The target was a DUF493 domain-containing protein from Campylobacterales: MIDLSKETLALNYPCTWIYKLVCHHEKDIKEIVVDVLKTREHSVKESKTSSKGKYKSYSLELLVHNEDDRKELYKLLSDHEHIKMII

The starting binder was an antibody Fv: VH: EVQLVESGGGVVQPGGSLRLSCVASGFTFSDADFNWVRQAPGKGLEWVAFVGRFPGVEYYAESVRGRFTISRDDSKNTVFLQMDSLRPEDTAIYYCAKLYFELDDDGLIIGLDHWGQGTLVTVSS VL: QSALTQPASVSGSPGQSITISCTGTTSDVRDFDDVSWYQQHPGKAPKAIIFDDSVRLSGISNRFSGSKFGNTASLTISGLQAEDEADYYCAAQPKFPKWLFGGGTKVTVL

In silico complex, binder last:
């Protein structure tokens, strides 16, 4: 049986990557993104808002340069005060 | 049917090492995130470590940071917990638990939806 | 001490309703986010019963219900039965991916 998880993890860098973010409400996503990405080029789209307004989800798309870059960005985003999790 | 089966527990002296395994089945392993949760004899539950589906995503409780290493091998559908510099207070049943999450109109639903049977680690002289 | 406080034990007679409390001790409301409840029979692994304060998992009896008001989450078991005798843990996730568990409540059916 072929394990597709290995193929998913073997990326050709640099590449466009999408982080699906679940964020706590009331903080502007632009402020969160600037805090983490500084001046890096990116695009952000709102995907879903919970009916109770507790969370919003976004797709953050940007060029990642190598595996260490992708991993470090994940940690910076995940550790951000206003980001609940990355899905 | 989702199953998580832990193994690798045993008796070890203080300062020793053990490697726990959690073999998963019944779902797409590469899409899932995993936790180790332990329970000392007669005590409650304590979160130990987390490994996410993306490489480099590991988090640890302060009580085990620097001594324990969580990892995963997606080709074997297995989560590992390498435990070094073991102490008597690490004595516990260690459970592997799968993260569940769903974002819907009512909010975020998140929790540990499936647990293995646990494997006993005893650290004693 | 755990930051989630549960009573050590709660008891009831068959057919009665009981409530198990789970109280967060900090003023930061996010420290008490995403409450879930787990049932553990003696010698067995924990079993998830409720996520998101009140959402029952598939296969869980509707005798189990959850609620949250302020910094206190509650698990109510109605129509108490002998099989409900177990330990019950609340859990919260102040900062993903870390989980904080309550100390557990032993339910005894008299």
């Amino acid at each position: 049986m072929i394990d597709l998880s290995k193929e998913t993890l073997a990326l050709n860098y640099p590449c466009t990557w999408i982080y699906k973010l679940v964020c706590h409400h009331e903080k502007d996503i632009k402020e969160i993104v600037v805090d983490v990405l500084k001046t890096r080029e990116h695009s952000v789209k709102e995907s879903k808002t919970s009916s109770k307004g507790k969370y919003k989800s976004y797709s953050l798309e940007l060029l990642v340069h190598n595996e260490d870059d992708r991993k470090e960005l994940y940690k910076l985003l995940s550790d951000h005060e206003h980001i609940k999790m990355i899905i | 049917e989702v199953q998580l089966v832990e193994s690798g527990g045993g008796v070890v002296q203080p300062g020793g090492s053990l490697r726990l395994s959690c073999v998963a089945s019944g779902f797409t392993f590469s899409d899932a995130d995993f936790n180790w949760v332990r329970q000392a004899p007669g005590k409650g539950l304590e979160w130990v470590a987390f490994v996410g589906r993306f490489p480099g995503v590991e988090y640890y409780a302060e009580s085990v940071r620097g001594r324990f290493t969580i990892s995963r091998d997606d080709s074997k559908n297995t989560v590992f917990l390498q435990m070094d510099s073991l102490r008597p207070e690490d004595t516990a049943i260690y459970y592997c638990a799968k993260l569940y999450f769903e974002l819907d109109d009512d909010g975020l639903i998140i929790g540990l939806d499936h647990w293995g049977q646990g494997t006993l680690v005893t650290v004693s002289s | 001490q755990s930051a989630l406080t549960q009573p050590a034990s709660v008891s009831g007679s068959p057919g009665q309703s009981i409530t198990i409390s789970c109280t967060g001790t900090t003023s930061d409301v996010r420290d008490f986010d995403d409450v879930s409840w787990y049932q553990q029979h003696p010698g067995k692994a924990p079993k998830a019963i409720i996520f998101d304060d009140s959402v029952r998992l598939s296969g869980i009896s509707n005798r189990f219900s959850g609620s949250k008001f302020g910094n206190t989450a509650s698990l109510t078991i109605s129509g108490l039965q002998a099989e409900d005798e177990a330990d019950y843990y609340c859990a919260a996730q102040p900062k993903f991916p870390k989980w904080l568990f309550g100390g557990g409540t032993k339910v005894t059916v008299l």

The site spanned a helical face (Tyr74, Lys75, Ser78, Asp79), the target's C-terminal stretch (Lys84, Met85, Ile87) and a lysine-rich segment from Lys48 to Tyr55. Antibody residues are marked heavy or light and numbered sequentially along each chain; unmarked residues are the target's. All structures and binding outcomes here came from prediction, and none was measured. Each variant was built on, and compared with, the best design so far, the incumbent.

Heavy D104Y + light Q93R replaced an aspartate that grazed Lys48, Ser50 and Ser51, and a glutamine hydrogen-bonded to Lys84. The pair was predicted to be deleterious. The tyrosine found no stable partner, while the arginine traded those hydrogen bonds for a positive charge beside Lys84, a likely source of repulsion.

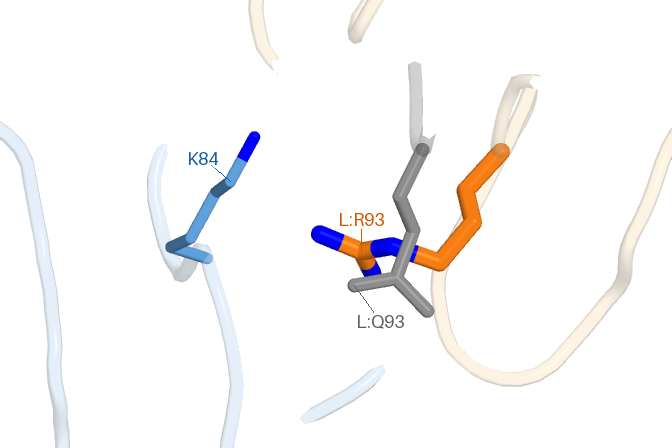
Light Q93R near Lys84, with the old side chain gray, the new one orange and target residues blue. Throughout, dashed lines are the polar contacts of just the one model drawn; the text counts only contacts that most of the models share.

In heavy P55H + G56A + E58V with light F96V, the proline had rested on Leu9, the glycine had brushed Lys71 and Lys75, the glutamate had made a backbone hydrogen bond to Lys75, and the phenylalanine had covered Met85. This was expected to hurt. Both valines kept those partners, but the histidine lost Leu9 and heavy Tyr59 came off Lys75, so the grip around the helix may have loosened.

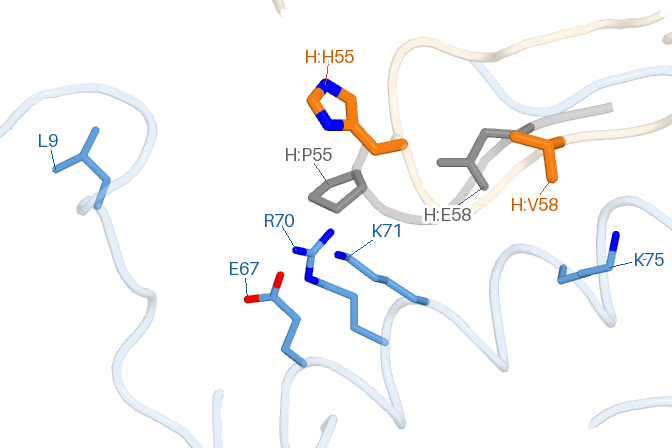
Heavy P55H + E58V with Leu9, Arg70, Lys71 and Lys75.

Heavy G56A + E58F + L108Y with light F96G revisited three of those positions and added the leucine lying across Tyr55, Lys84 and Met85. The prediction was again deleterious. Heavy Phe58 lost the Lys75 bond, and neither heavy Tyr108 nor light Gly96 packed against Met85. Uncovering that hydrophobic side chain plausibly outweighed the tyrosine's new contact with Val22.

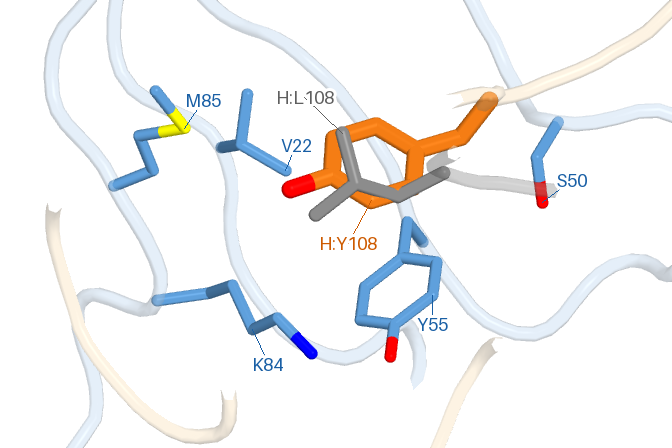
Heavy L108Y with Val22, Tyr55, Lys84 and Met85.

Heavy F101L + G107T changed a ring sitting on Met85 and Ile87 and a glycine skimming Ser50. Together they were expected to hurt. The leucine kept both partners and the threonine hydrogen-bonded to Lys52, so the contacts explained little, although heavy Leu103 did leave Lys48.

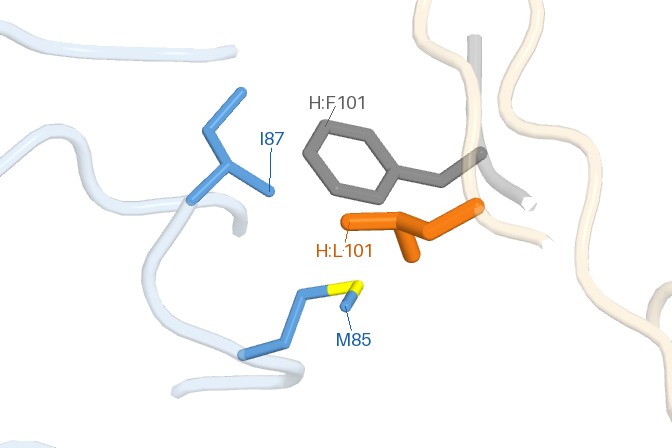
Heavy F101L with Met85 and Ile87.

Next came heavy S30R + R53I + L108N with light K95S. The serine had no steady partner, the arginine leaned on Ile87, the leucine spanned Tyr55, Lys84 and Met85, and the lysine hydrogen-bonded to the backbone of Ser78, His80 and Ile83. The variant was predicted to be deleterious. Heavy Ile53 lost Ile87, heavy Asn108 kept only Tyr55, and light Ser95 merely grazed Asp79. A lysine's amine suits the carbonyls exposed at a helix end, which serine was probably too short to reach.

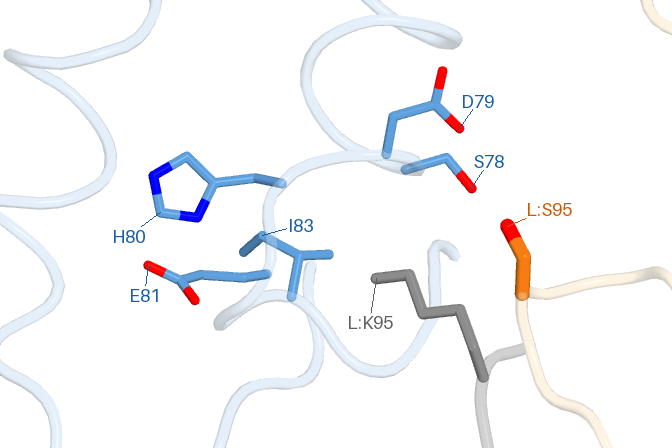
Light K95S with Ser78, Asp79, His80 and Ile83.

Heavy V57W + E58D altered the valine against Tyr74 and the glutamate with the backbone bond to Lys75. These swaps were expected to hurt. Both contacts survived and the tryptophan also reached Ile86, leaving no clear cause beyond heavy Leu103 again losing Lys48.

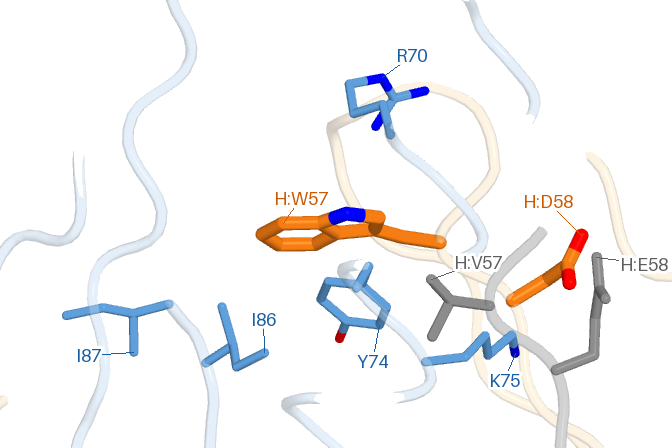
Heavy V57W + E58D with Tyr74, Lys75 and Ile86.

With heavy L103D + G107L, the outgoing leucine had lain against Lys48 and the glycine had skimmed Ser50. The combination was predicted to be deleterious. The aspartate made a backbone hydrogen bond to Lys48 and touched Ile87, but heavy Leu108 lost Lys84. Placing a carboxylate against a hydrocarbon side chain may have been costly.

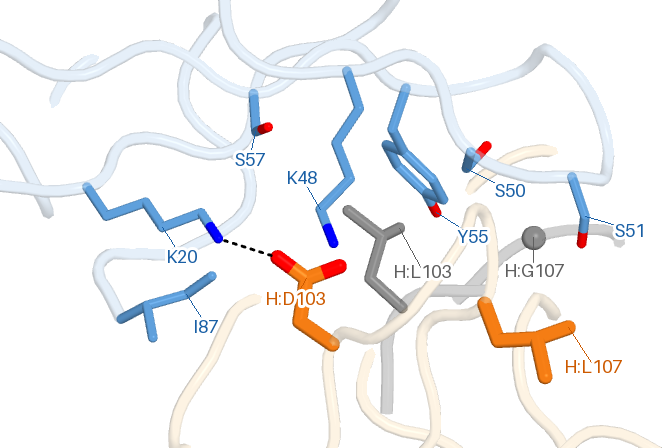
Heavy L103D + G107L with Lys48, Ser50, Ser51 and Ile87.

Heavy F101E + D105G removed the ring on Met85 and Ile87, along with an aspartate held to Ser51 by backbone hydrogen bonds. The expectation was that this would hurt. Glycine preserved those bonds, whereas glutamate lost Ile87 and put charge against Met85, making it the likelier culprit.

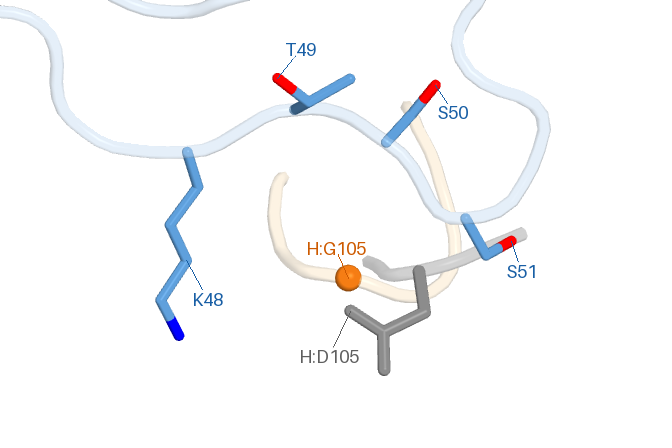
Heavy D105G with Lys48, Ser50 and Ser51.

Heavy G52A + L99E with light D34E + F96W changed two heavy residues without steady contacts, an aspartate bonded to Tyr55 and Lys84, and the phenylalanine on Met85. This variant was predicted to be beneficial and became the incumbent. Light Glu34 kept its partners and added a salt bridge to Lys54, while light Trp96 spread over Tyr74, Ser78, Met85 and Ile86. Heavy Ala52 just brushed Tyr74, and heavy Glu99 stayed clear. The longer acid and broader ring probably mattered most, though neither was tested alone. Heavy Leu103 lost Lys48 here too, so that loss was a weak explanation for earlier setbacks.

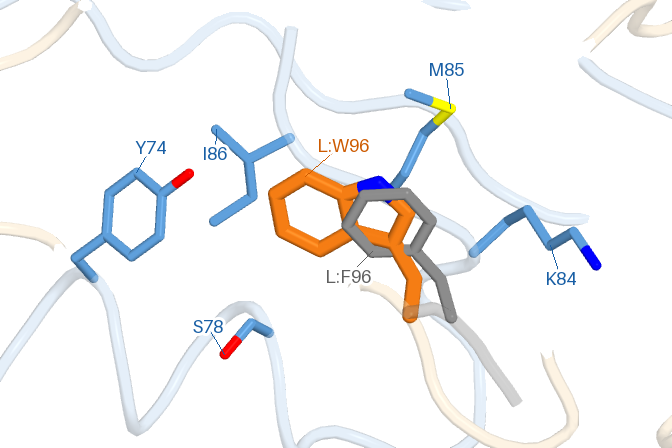
Light F96W with Tyr74, Ser78, Met85 and Ile86.

On that background, heavy G56Q + D105E replaced a glycine grazing Lys71 and an aspartate now only loosely touching Thr49, Ser50 and Lys52. The pair was expected to help and was carried forward. The glutamine gained a backbone hydrogen bond to Arg70, the glutamate paired backbone to backbone with Lys52, and heavy Phe54 moved from Tyr74 and Ile87 to Leu9, Ala10 and Leu11. Since the new bonds involved main chain, better seating of the loops was a plausible reason.

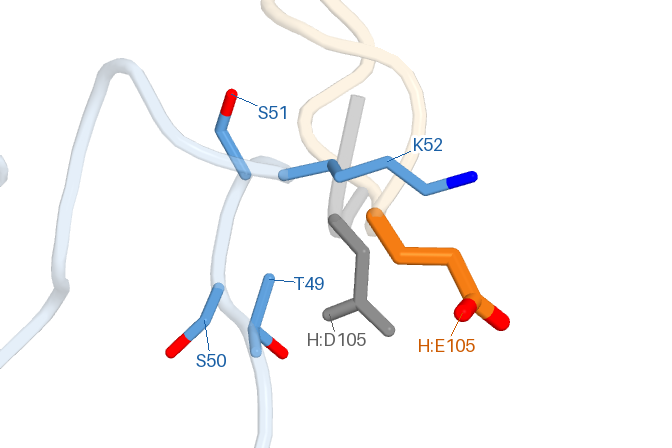
Heavy D105E with Thr49, Ser50, Ser51 and Lys52.

Heavy P55D + L103H + L108M came with light E34D. The proline had been nestled against Leu11, Trp17 and Arg70, the leucines covered Val22 and the Tyr55, Lys84 and Met85 patch respectively, and the glutamate bridged Lys54 and Lys84. This was predicted to be strongly deleterious. No reliable binding arrangement emerged, so there were no new contacts to read. Putting polar groups at hydrophobic contacts while shortening the acid may have been too much at once.

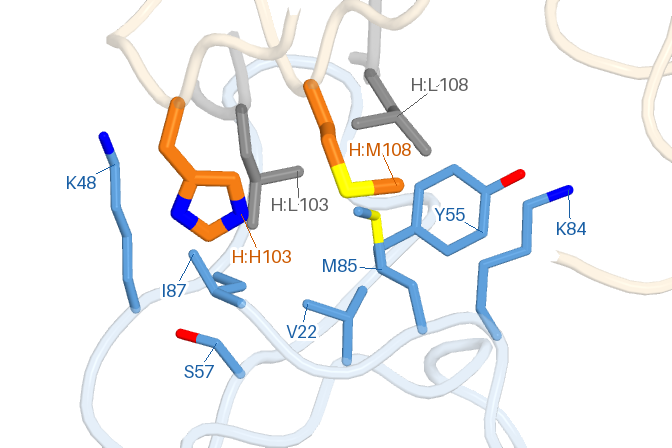
Heavy L108M + L103H with Val22, Tyr55, Lys84 and Met85.

In heavy A52S + F54I + D106N with light Q93N, the phenylalanine had stretched along Leu9, Ala10 and Leu11. The alanine had lightly touched Tyr74, the aspartate Ser51 and Lys52, and the glutamine Lys84. The set was expected to hurt badly. Heavy Ile54 kept only Leu9, heavy Asn106 lost contact, and hydrogen bonds from heavy Gln56 to Arg70 and light Lys95 to Ser78 vanished. The cost probably came from several small disturbances, including a lost negative charge near Lys52.

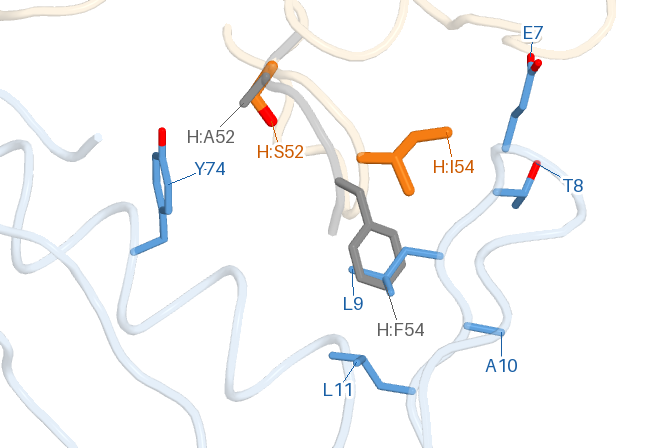
Heavy F54I + A52S with Leu9, Ala10, Leu11 and Tyr74.

Heavy E58V + light E34Y exchanged two glutamates, the heavy one salt-bridged to Lys71 and the light one to Lys54 and Lys84. The predicted effect was severely deleterious. Valine retained the backbone bond to Lys75 and tyrosine lay against Lys84, but all those salt bridges disappeared, as did the hydrogen bond to Tyr55. Neutral side chains seemed a poor match for these lysines.

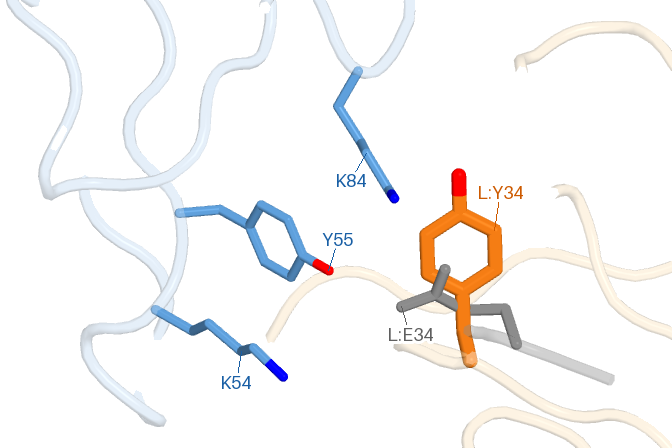
Light E34Y with Lys54, Tyr55 and Lys84.

Heavy A52Y + light E34Y paired the same swap of the lysine-bridging glutamate with replacement of the alanine beside Tyr74. It too was expected to hurt greatly. Heavy Tyr52 pressed against Tyr74 and hydrogen-bonded to the Ile87 backbone, yet light Tyr34 again held only Lys84. Two large drops sharing a swap pointed to the light-chain acid as important, without isolating it.

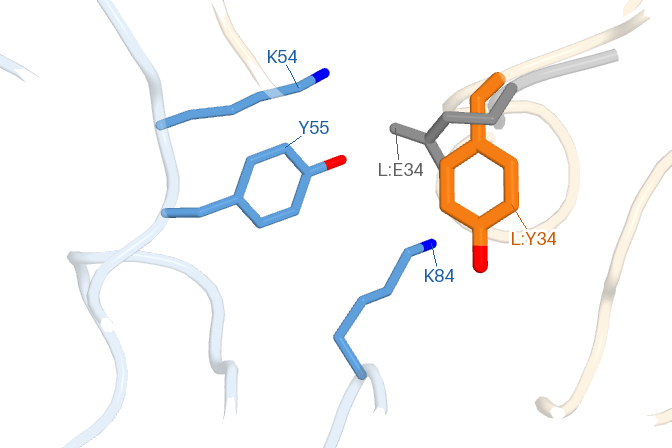
Light E34Y, from the variant with heavy A52Y, beside Lys54, Tyr55 and Lys84.

Heavy P55I + light L57A changed the proline on Leu11, Trp17 and Arg70, and a leucine with no steady target contact. Predicted to be beneficial, this variant took over as incumbent. The isoleucine settled on Arg70, Lys71 and Tyr74, and heavy Val57 gained Lys71, while heavy Phe54 released Leu9 through Leu11. A branched hydrocarbon likely suited the helix's aromatic ring and long aliphatic stems better than histidine or aspartate had. The alanine remained out of contact, though an indirect effect was possible.

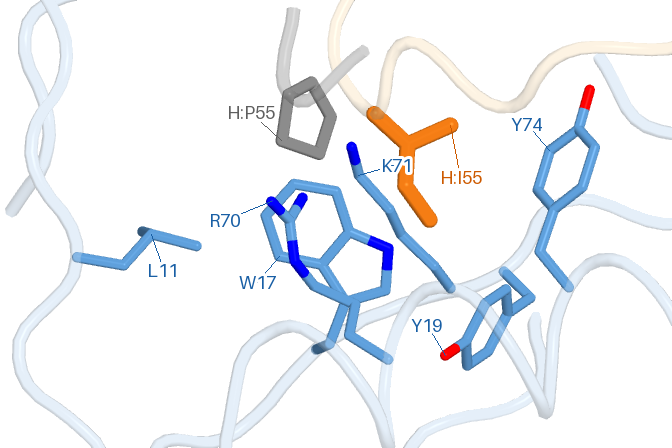
Heavy P55I with Leu11, Trp17, Arg70, Lys71 and Tyr74.

Heavy L103F + light Q93I replaced a leucine touching Val22 and Tyr55, with a backbone bond to Lys48, and a glutamine that by then had no steady partner. The pair was expected to hurt. Phenylalanine kept those contacts and added Ser50 and Ser57, while isoleucine only grazed Lys84, so the contacts did not account for the result.

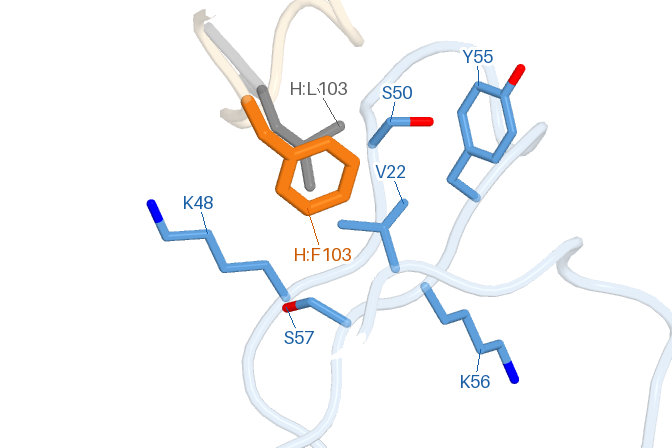
Heavy L103F with Val22, Lys48, Ser50, Tyr55 and Ser57.

Heavy Y59I + light W96I swapped a tyrosine that lay on Tyr74 and Lys75 and hydrogen-bonded to Ser78, plus the tryptophan spanning Tyr74, Ser78, Met85 and Ile86. This was predicted to be highly deleterious. Heavy Ile59 lost contact, light Ile96 reached only Lys84 and Met85, and the antibody shifted, taking heavy Ile55 off the helix. The two rings had probably anchored that face together.

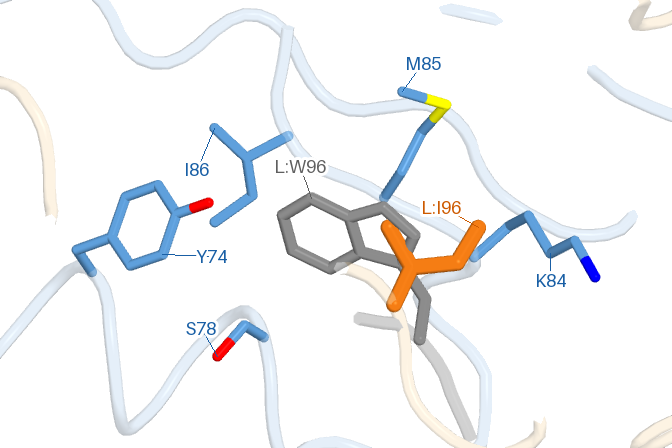
Light W96I with Tyr74, Ser78, Lys84, Met85 and Ile86.

The best design overall carried heavy G52A + P55I + G56Q + L99E + D105E and light D34E + L57A + F96W. It was predicted to bind far better than the start, with a confidently modelled interface: VH: EVQLVESGGGVVQPGGSLRLSCVASGFTFSDADFNWVRQAPGKGLEWVAFVARFIQVEYYAESVRGRFTISRDDSKNTVFLQMDSLRPEDTAIYYCAKEYFELDEDGLIIGLDHWGQGTLVTVSS VL: QSALTQPASVSGSPGQSITISCTGTTSDVRDFDEVSWYQQHPGKAPKAIIFDDSVRASGISNRFSGSKFGNTASLTISGLQAEDEADYYCAAQPKWPKWLFGGGTKVTVL

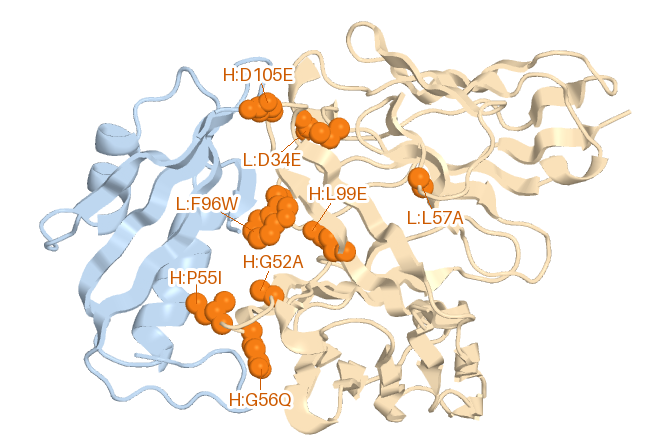
The final complex, with the target pale blue, the binder pale orange and side chains that differ from the start as orange spheres.

Because swaps always came in groups, the preferences at single positions were inferences. On the helix from Arg70 to Ser78, the predictions favored large aromatics at heavy 59 and light 96, supported by branched aliphatics at heavy 55 and 57. Around Met85, Ile87, Val22 and Tyr55, they favored hydrophobic cover from heavy Phe101, Leu103 and Leu108. Charge was best matched locally, with glutamate at light 34 between Lys54 and Lys84, and lysine at light 95 against the backbone at the helix end. Heavy 105 held the Ser51 loop largely through main chain.

The predictions argued against a positive charge beside Lys84, removing acids that faced lysines, putting polar residues on the hydrophobic patch and shrinking the aromatic anchors. Extra bulk was no guarantee either, since variants with larger rings at heavy 52, 57 and 103 gained contacts and were still expected to hurt.